Methylated-DNA--protein-cysteine methyltransferase is a DNA repair protein that removes alkyl groups from guanine. The sequence targeted here may represent one domain of it: MDEFENEPTKEQKIWQVVAAIPPGNVASYGQVAAMAGLGRQARFVGQALGKLPAGHSIPWHRVLRSNGQIAFPEGTETRQLQTEKLRLEGVEVNKGKVSMKRFQWQP

The site was a largely helical surface with adjoining loops, and the binder was an antibody Fv that started as: VH: QVQLQQSGPRLVRPSQTLSLTCAISGDSVTNPMVFWSWIRQSPSRGLEWLGRTYERSSWSDDYAVSVKSRITVNPDTSRNQFTLQLNSVTPEDTALYYCARGYINPLTTSVVFDYWGQGTLVTVSS VL: QSALTQPASVSGSPGQSITISCTGTSSDIRSFDDVSWYQQHPDKAPKVLLYEVDSRASGVSSRFSGSKSGNTASLTISGLQAEDQADYHCSSYTTSNKYVFGGGTKLTVL

Modelled complex:
């Protein structure tokens, strides 16, 4: 067996970090990247979240821009879905923005 | 594993409607992280993006200018597929048609087509 | 004519490195940070190689790399192999948010 088979892929590292965000908490793309060992490469978090298959349980809705803004454009169904999922978890969302001071995950 | 399987007629008469279907396995047409596109290829124009379907109300119908007046791309959630309808075809619509899954990086807004159907050569002639 | 310009053909010998360019203008192309590259063998659908300039798709060899400088994106294939003989397409968005492909480049491996 290749000794590297146990090393998770970049995407798996990101998904593991996102899966650990508790309900009622949020994280920025940059925070997730740093925790996944990718330094400041936040764009890879966006890439990995875009690749999630249907039926997954990864809480992608808990990931925001560093200023607390939902990254999906206003008026998209995905932005509305993210807003609804956050509100069901007790996260206040005002015009697509979340208070990172109040809700940012501090593991 | 995502797979896209195309079906539809290979010969269409001028002025009629070209209709193609793309069946999805390994993903859902309602997946909120992706969109579903049609792309065609001809010797004279190369690869040409035609448009995409979205059930998300904010993603406007996003069709190529060259076909905007004639095209519809629709999801079918009950069968987990999406369709292309291209009205009033001419011989210039003769091409190899592909369906493709695109996903968007929400942070960068970049799009990549990571899964493609097998292609359907459609000939428009009398 | 596409908003993205590629050379019609390039050639190289096994083991060499080749570069395929993809050029546009800031008036036509939304961002050169969005460029993707697709490989297409005869009678096959395109397959994504690179996206967001230099990110390799899953399973793509590190012999394929990407870069940009100004209004030009580049695909470089190092250690050229016979199976690299294919058509290569770049793609991005226009400033009016329409998706476009370059005209394509036929790579011949001698």
């Amino acid at each position: 067996m290749d000794e590297f088979e146990n090393e998770p892929t970049k995407e798996q590292k990101i998904w593991q970090v996102v899966a650990a965000i508790p309900p009622g908490n949020v994280a920025s793309y940059g925070q997730v990247a740093a925790m996944a060992g990718l330094g400041r490469q936040a764009r890879f978090v966006g890439q990995a979240l875009g690749k999630l298959p249907a039926g997954h349980s990864i809480p992608w809705h808990r990931v925001l821009r560093s200023n607390g803004q939902i990254a999906f454009p206003e008026g998209t169904e995905t932005r509305q879905l993210q807003t609804e999922k956050l509100r069901l978890e007790g996260v206040e969302v005002n015009k697509g923005k979340v208070s990172m001071k109040r809700f940012q995950w501090q593991p | 594993q995502v797979q896209l399987q195309q079906s539809g007629p290979r010969l269409v008469r001028p002025s009629q409607t070209l209709s193609l279907t793309c069946a999805i396995s390994g993903d859902s047409v309602t997946n909120p992280m992706v969109f579903w596109s049609w792309i065609r290829q001809s010797p004279s124009r190369g690869l040409e993006w035609l448009g995409r379907t979205y059930e998300r109300s904010s993603w406007s119908d996003d069709y190529a200018v060259s076909v905007k007046s004639r095209i519809t791309v629709n999801p079918d959630t009950s069968r987990n597929q999406f369709t292309l309808q291209l009205n009033s075809v001419t011989p210039e619509d003769t091409a190899l048609y592909y369906c493709a899954r695109g996903y968007i990086n929400p942070l960068t807004t970049s799009v990549v087509f990571d899964y493609w159907g097998q292609g359907t050569l459609v000939t428009v002639s009398s | 004519q596409s908003a993205l310009t590629q050379p019609a053909s390039v050639s190289g010998s096994p083991g060499q490195s080749i570069t395929i360019s993809c050029t546009g203008t800031s008036s036509d192309i939304r961002s050169f940070d969005d460029v993707s590259w697709y490989q297409q063998h005869p009678d096959k659908a395109p397959k994504v190689l690179l996206y967001e300039v230099d990110s390799r798709a899953s399973g793509v060899s590190s012999r394929f790399s990407g870069s940009k400088s100004g209004n030009t994106a580049s695909l470089t294939i190092s250690g050229l192999q016979a199976e690299d003989q294919a058509d290569y397409h770049c793609s991005s968005y226009t400033t009016s948010n329409k998706y476009v492909f370059g005209g394509g480049t036929k790579l011949t491996v001698l």

Each chain is numbered sequentially. On the target, the site included the helical stretch from A42 to K51, the loop after it, Y29, W60, R65 and the region from F72 to L81. All structures and outcomes described here were computed from models of the interface, not measured. Each variant was built on the best design so far, called the reference, and compared with it.

The first mutation was Y to F at light-chain position 51, a framework tyrosine that hydrogen-bonded to target Q47 and K51. Predicted affinity showed no real departure from the reference, which was kept. The phenylalanine still lay against Q47, and light-chain E52 gained a backbone hydrogen bond to target R43, perhaps offsetting the missing hydroxyl.

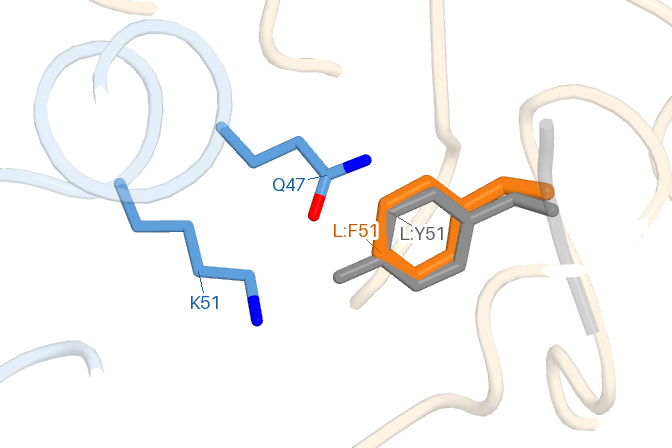
Light-chain Y to F at position 51 near target Q47 and K51, with the old side chain gray, the new one orange and target residues blue. Dashes in these pictures mark polar contacts in a single prediction; some don't hold up in repeat predictions, and the text doesn't count them.

In CDR-H3, Y to D at heavy-chain position 103 replaced a ring that rested on target G50 and K51. With this mutation applied, predicted binding was greatly reduced, and it was dropped. The variant could not be placed reliably, but a short, charged side chain was probably a poor cover for the surface around a glycine.

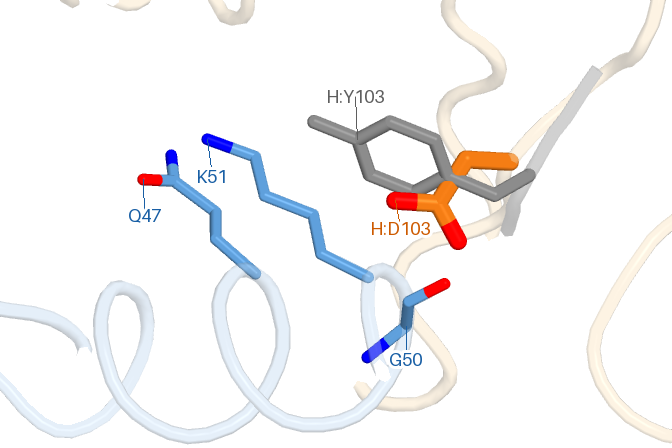
Heavy-chain Y to D at position 103, overlaid on the earlier design's pose, with target Q47, G50 and K51.

D to N at light-chain position 54 changed a CDR-L2 residue that formed a salt bridge with target R43. Afterward, the binder showed a loss in predicted affinity, so aspartate stayed. The new contacts were uncertain. Because asparagine is similar in size but neutral, the charge was probably what mattered.

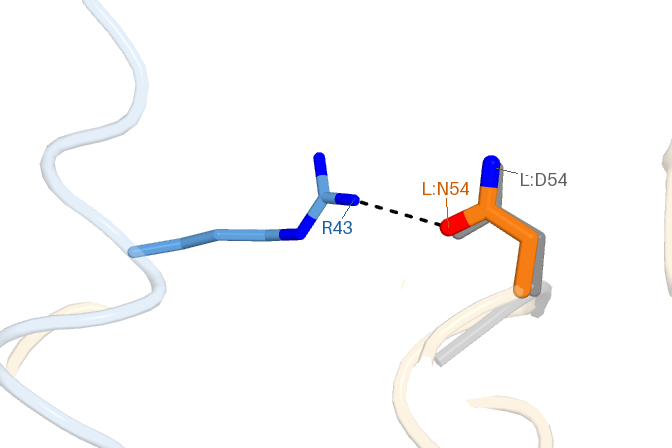
Light-chain D to N at position 54, beside target R43.

P to V at heavy-chain position 106 altered a CDR-H3 residue nestled against target Y29, G46 and F72. This pushed modelled binding downward, and proline was retained. No dependable pose emerged, though valine branches close to the backbone and may have fitted this spot poorly.

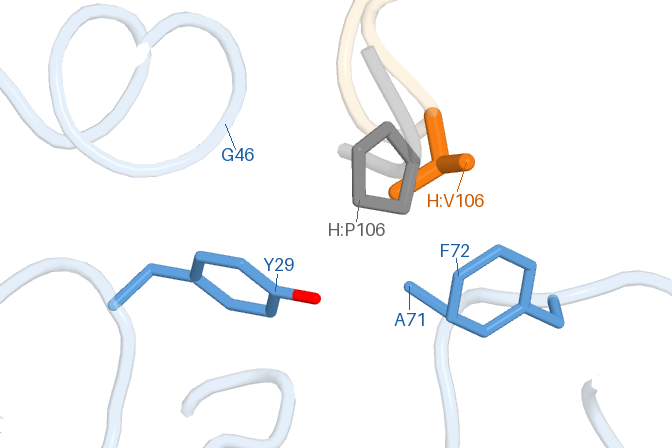
Heavy-chain P to V at position 106, among target Y29, G46, A71 and F72.

Y to F at heavy-chain position 103 took the hydroxyl off the ring lying on target G50 and K51. The predicted effect was strongly favorable, and this variant became the reference. Phenylalanine kept both contacts, while heavy-chain E55 came to rest on target T76. Together with the aspartate result, this suggested a preference for a nonpolar ring, although the contacts did not explain the size of the gain.

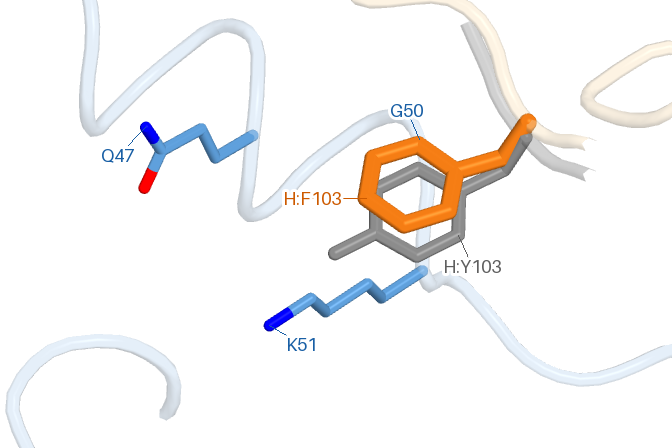
Heavy-chain Y to F at position 103, with target Q47, G50 and K51.

In CDR-H2, Y to H at heavy-chain position 54 exchanged a ring that leaned on target E77. With histidine in place, the binder was expected to bind about equally well, and tyrosine stayed. Histidine made no lasting target contact, suggesting that the original one contributed little.

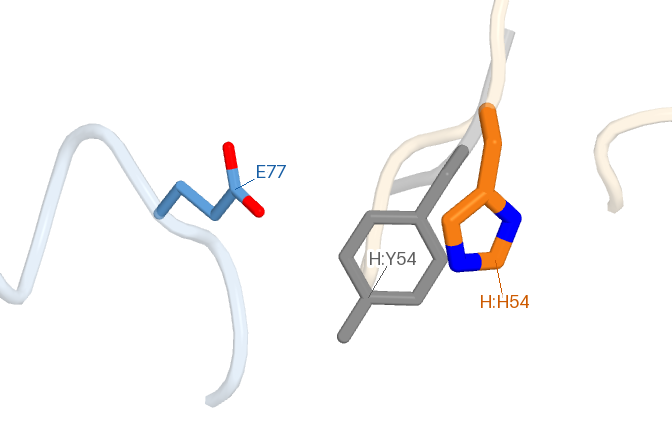
Heavy-chain Y to H at position 54, near target E77.

N to D at heavy-chain position 31 changed a CDR-H1 residue that only grazed target L52 and A54 in the reference. Predicted affinity declined steeply, and the mutation was set aside. The model gave no trustworthy placement. In the starting design, the asparagine had hydrogen-bonded to the L52 backbone, so an acid unable to donate that bond may have been repelled by a carbonyl oxygen.

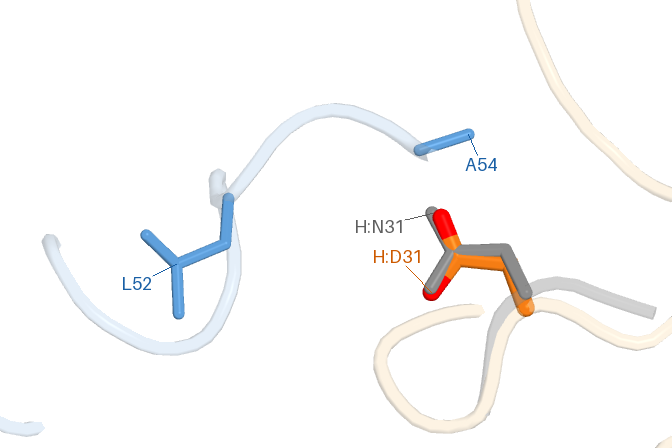
Heavy-chain N to D at position 31, overlaid on the earlier design's pose, with target L52 and A54.

Also in CDR-H1, V to K at heavy-chain position 34 replaced a residue that just brushed target G50. With lysine there, computed binding was enhanced, and the variant became the reference. The lysine hydrogen-bonded to the backbone of target G50 and L52. These lie where a helix ends, and the exposed carbonyls typical of such places probably suited a positive amine.

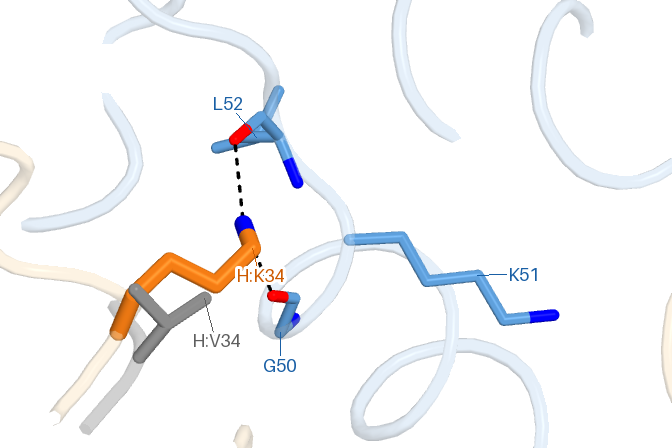
Heavy-chain V to K at position 34, with target G50, K51 and L52.

E to H at light-chain position 52 altered a CDR-L2 glutamate that formed a salt bridge with target R43 and both touched and hydrogen-bonded to Q47. After this mutation, the binder showed a large loss in predicted affinity, so glutamate remained. The pose was unresolved, but a mostly neutral ring probably could not match the acid's charge and flexible reach.

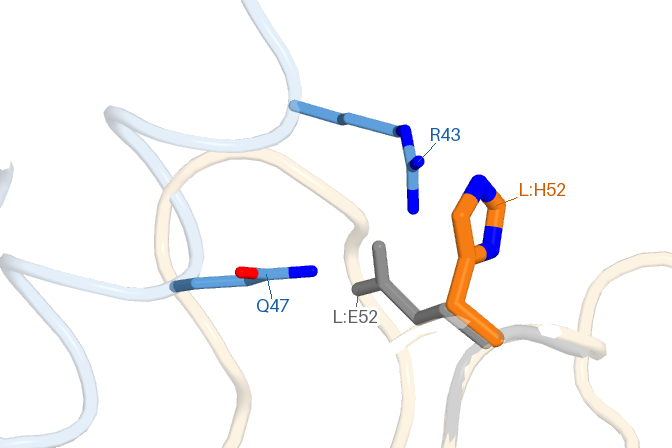
Light-chain E to H at position 52, overlaid on the earlier design's pose, with target R43 and Q47.

K to E at heavy-chain position 34 reversed the charge of the residue bonded to the backbone of target G50 and L52. This drove predicted binding sharply downward, and lysine was kept. Glutamate found no stable partner on the target, consistent with carbonyls that welcome a hydrogen-bond donor and repel an acid.

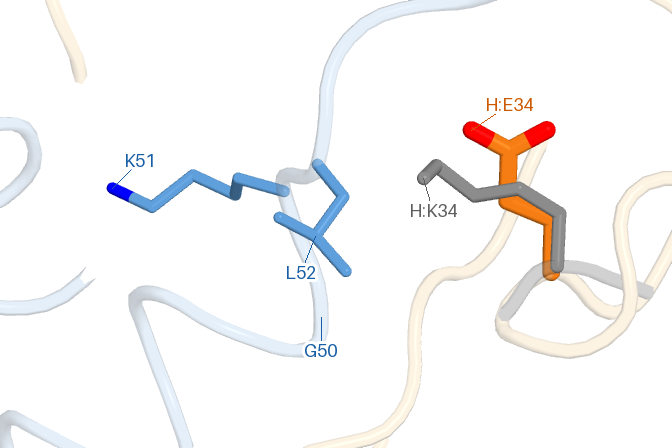
Heavy-chain K to E at position 34, with target G50, K51 and L52.

N to L at heavy-chain position 105 replaced a CDR-H3 residue that hydrogen-bonded to the target R43 backbone and sat against G46 and Q47. The computed effect was highly detrimental, and the reference stood. Leucine kept only the Q47 contact. Although new contacts appeared elsewhere, heavy-chain M33 lost its hold on target L49 and G50, suggesting that the bulkier, nonpolar side chain shifted the fit along the helix.

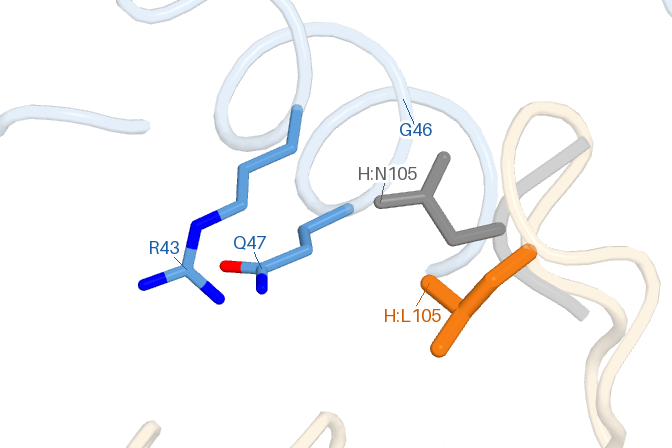
Heavy-chain N to L at position 105, with target R43, G46 and Q47.

F to R at heavy-chain position 35 changed a CDR-H1 residue with no consistent target contact. With arginine in place, the binder was predicted to bind far better, and it became the reference. Arginine hydrogen-bonded to target T78, and the backbones of heavy-chain E55 and target E77 formed another hydrogen bond. The long polar side chain probably helped secure this edge of the site.

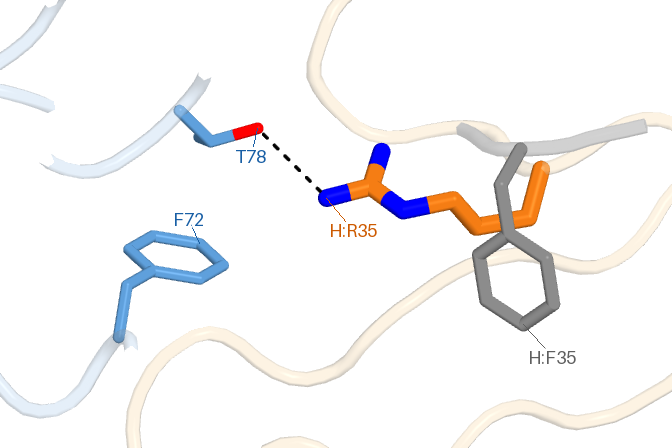
Heavy-chain F to R at position 35, with target F72 and T78.

R to N at heavy-chain position 56 shortened a CDR-H2 residue that did not steadily engage the target in the reference. Predicted affinity was essentially unchanged, so arginine stayed. Asparagine made no regular contact either, which likely explained the tolerance.

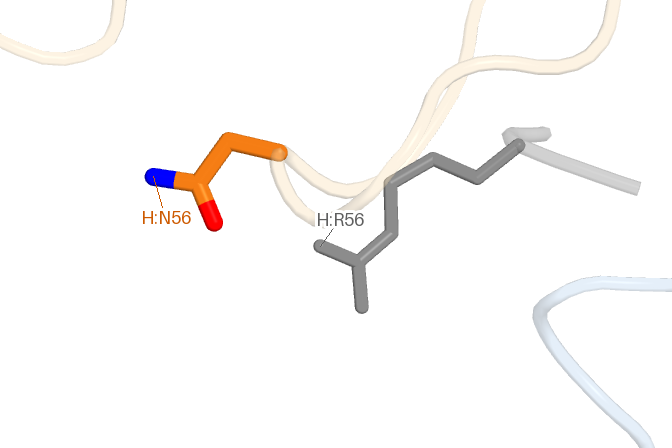
Heavy-chain R to N at position 56, with the old binder overlaid on the new pose and no target residue close enough to draw.

E to T at light-chain position 52 replaced a glutamate that, in this reference, lay against target Q47 and hydrogen-bonded to it. With threonine substituted, modelled binding was reduced, and the mutation was not kept. Threonine preserved the hydrogen bond and touched target R43, but bonds from light-chain S55 to R43 and from heavy-chain N31 to target L52 disappeared. Removing an acid near R43 may have loosened the polar network.

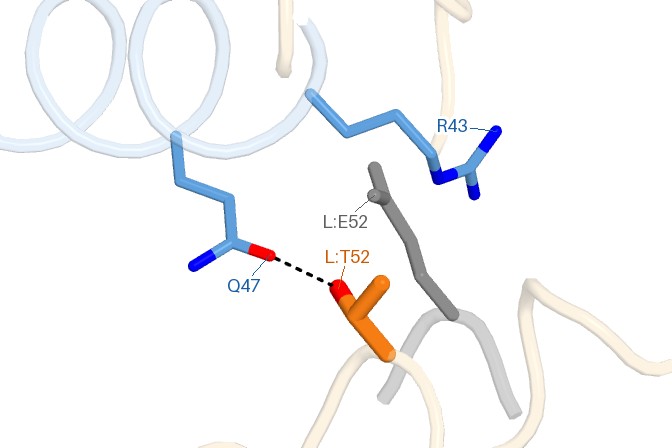
Light-chain E to T at position 52, with target R43 and Q47.

P to L at heavy-chain position 106 changed the proline now seated among target Y29, G46, L49 and F72. Afterward, predicted affinity was on a par with the reference, which was retained. Leucine contacted target Y29, L49, W60 and F72, and its backbone hydrogen-bonded to Y29 and G46, while heavy-chain M33 lost contact with F72. Branching farther out than valine may have let it fit, with gains and losses balancing.

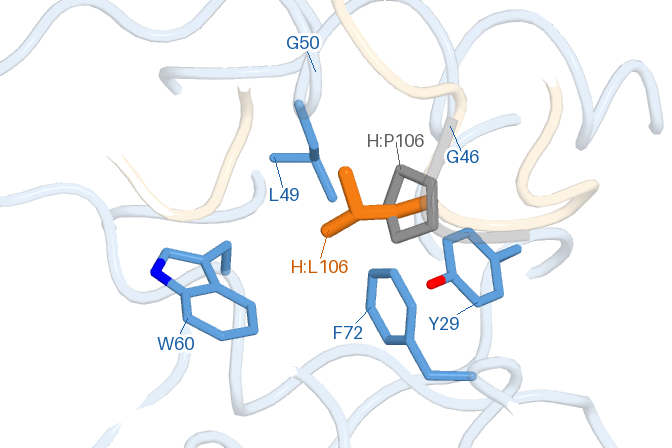
Heavy-chain P to L at position 106, among target Y29, G46, L49, G50, W60 and F72.

M to L at heavy-chain position 33 altered a CDR-H1 residue tucked against target L49, G50, W60 and F72. Computed binding hardly moved, and methionine stayed. Leucine held all those contacts except F72, so a similarly sized hydrophobic residue seemed sufficient.

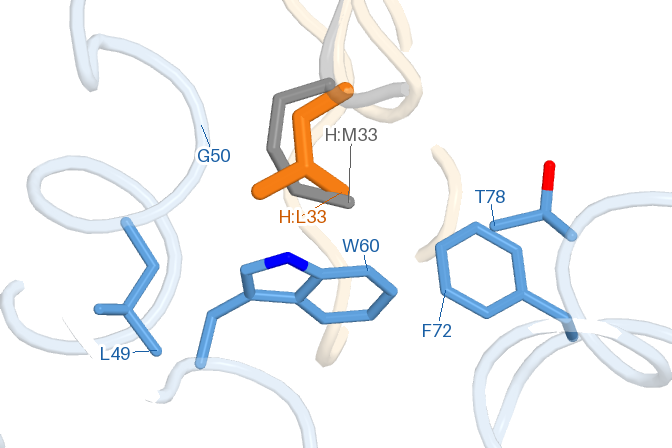
Heavy-chain M to L at position 33, among target L49, G50, W60, F72 and T78.

N to L at heavy-chain position 105 was then made in the reference carrying heavy-chain R35, where the asparagine rested only on target G46. The predicted effect was again strongly detrimental, and asparagine was kept. Leucine touched target Q47 instead, and the lost contacts included heavy-chain P106 with target L49 and heavy-chain N31 with target L52. As before, it appeared to unsettle the surrounding fit.

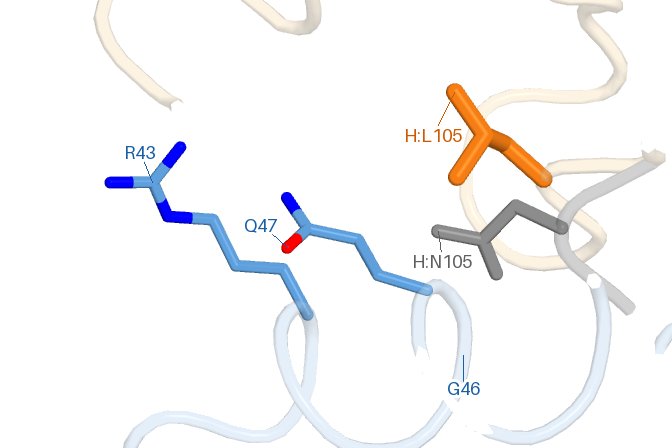
Heavy-chain N to L at position 105, beside target R43, G46 and Q47.

The best design carried three heavy-chain mutations: Y to F at position 103, V to K at position 34 and F to R at position 35. Its interface was confidently modelled, and its predicted binding was far better than that of the start. Its sequence was: VH: QVQLQQSGPRLVRPSQTLSLTCAISGDSVTNPMKRWSWIRQSPSRGLEWLGRTYERSSWSDDYAVSVKSRITVNPDTSRNQFTLQLNSVTPEDTALYYCARGFINPLTTSVVFDYWGQGTLVTVSS VL: QSALTQPASVSGSPGQSITISCTGTSSDIRSFDDVSWYQQHPDKAPKVLLYEVDSRASGVSSRFSGSKSGNTASLTISGLQAEDQADYHCSSYTTSNKYVFGGGTKLTVL

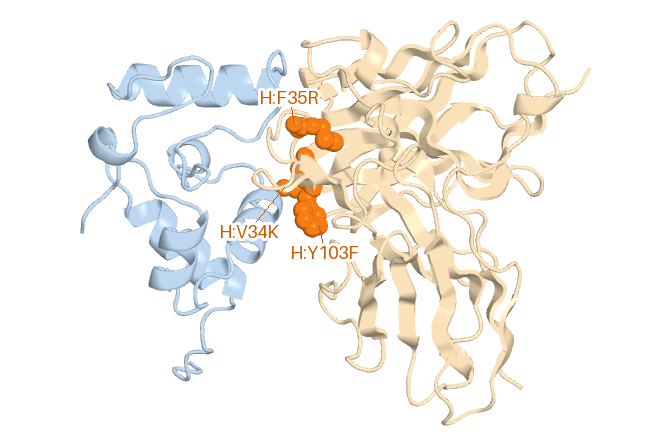
The final complex, with the target pale blue, the binder pale orange and side chains differing from the start as orange spheres.

Overall, the predictions favored a hydrophobic center with well-matched polar edges. On the heavy chain, the center called for a nonpolar ring at 103 over target G50 and K51, methionine or leucine at 33, and proline or leucine at 106, with a compact asparagine at 105 against the helix. Its edges favored hydrogen-bond donors: heavy-chain N31 and K34 for the target backbone at the helix end, and heavy-chain R35 for target T78. On the light chain, acids at 52 and 54 suited the patch around target R43 and Q47. The predictions argued against acids at heavy-chain 31, 34 or 103, leucine at heavy-chain 105, valine at heavy-chain 106, and giving up either light-chain acid.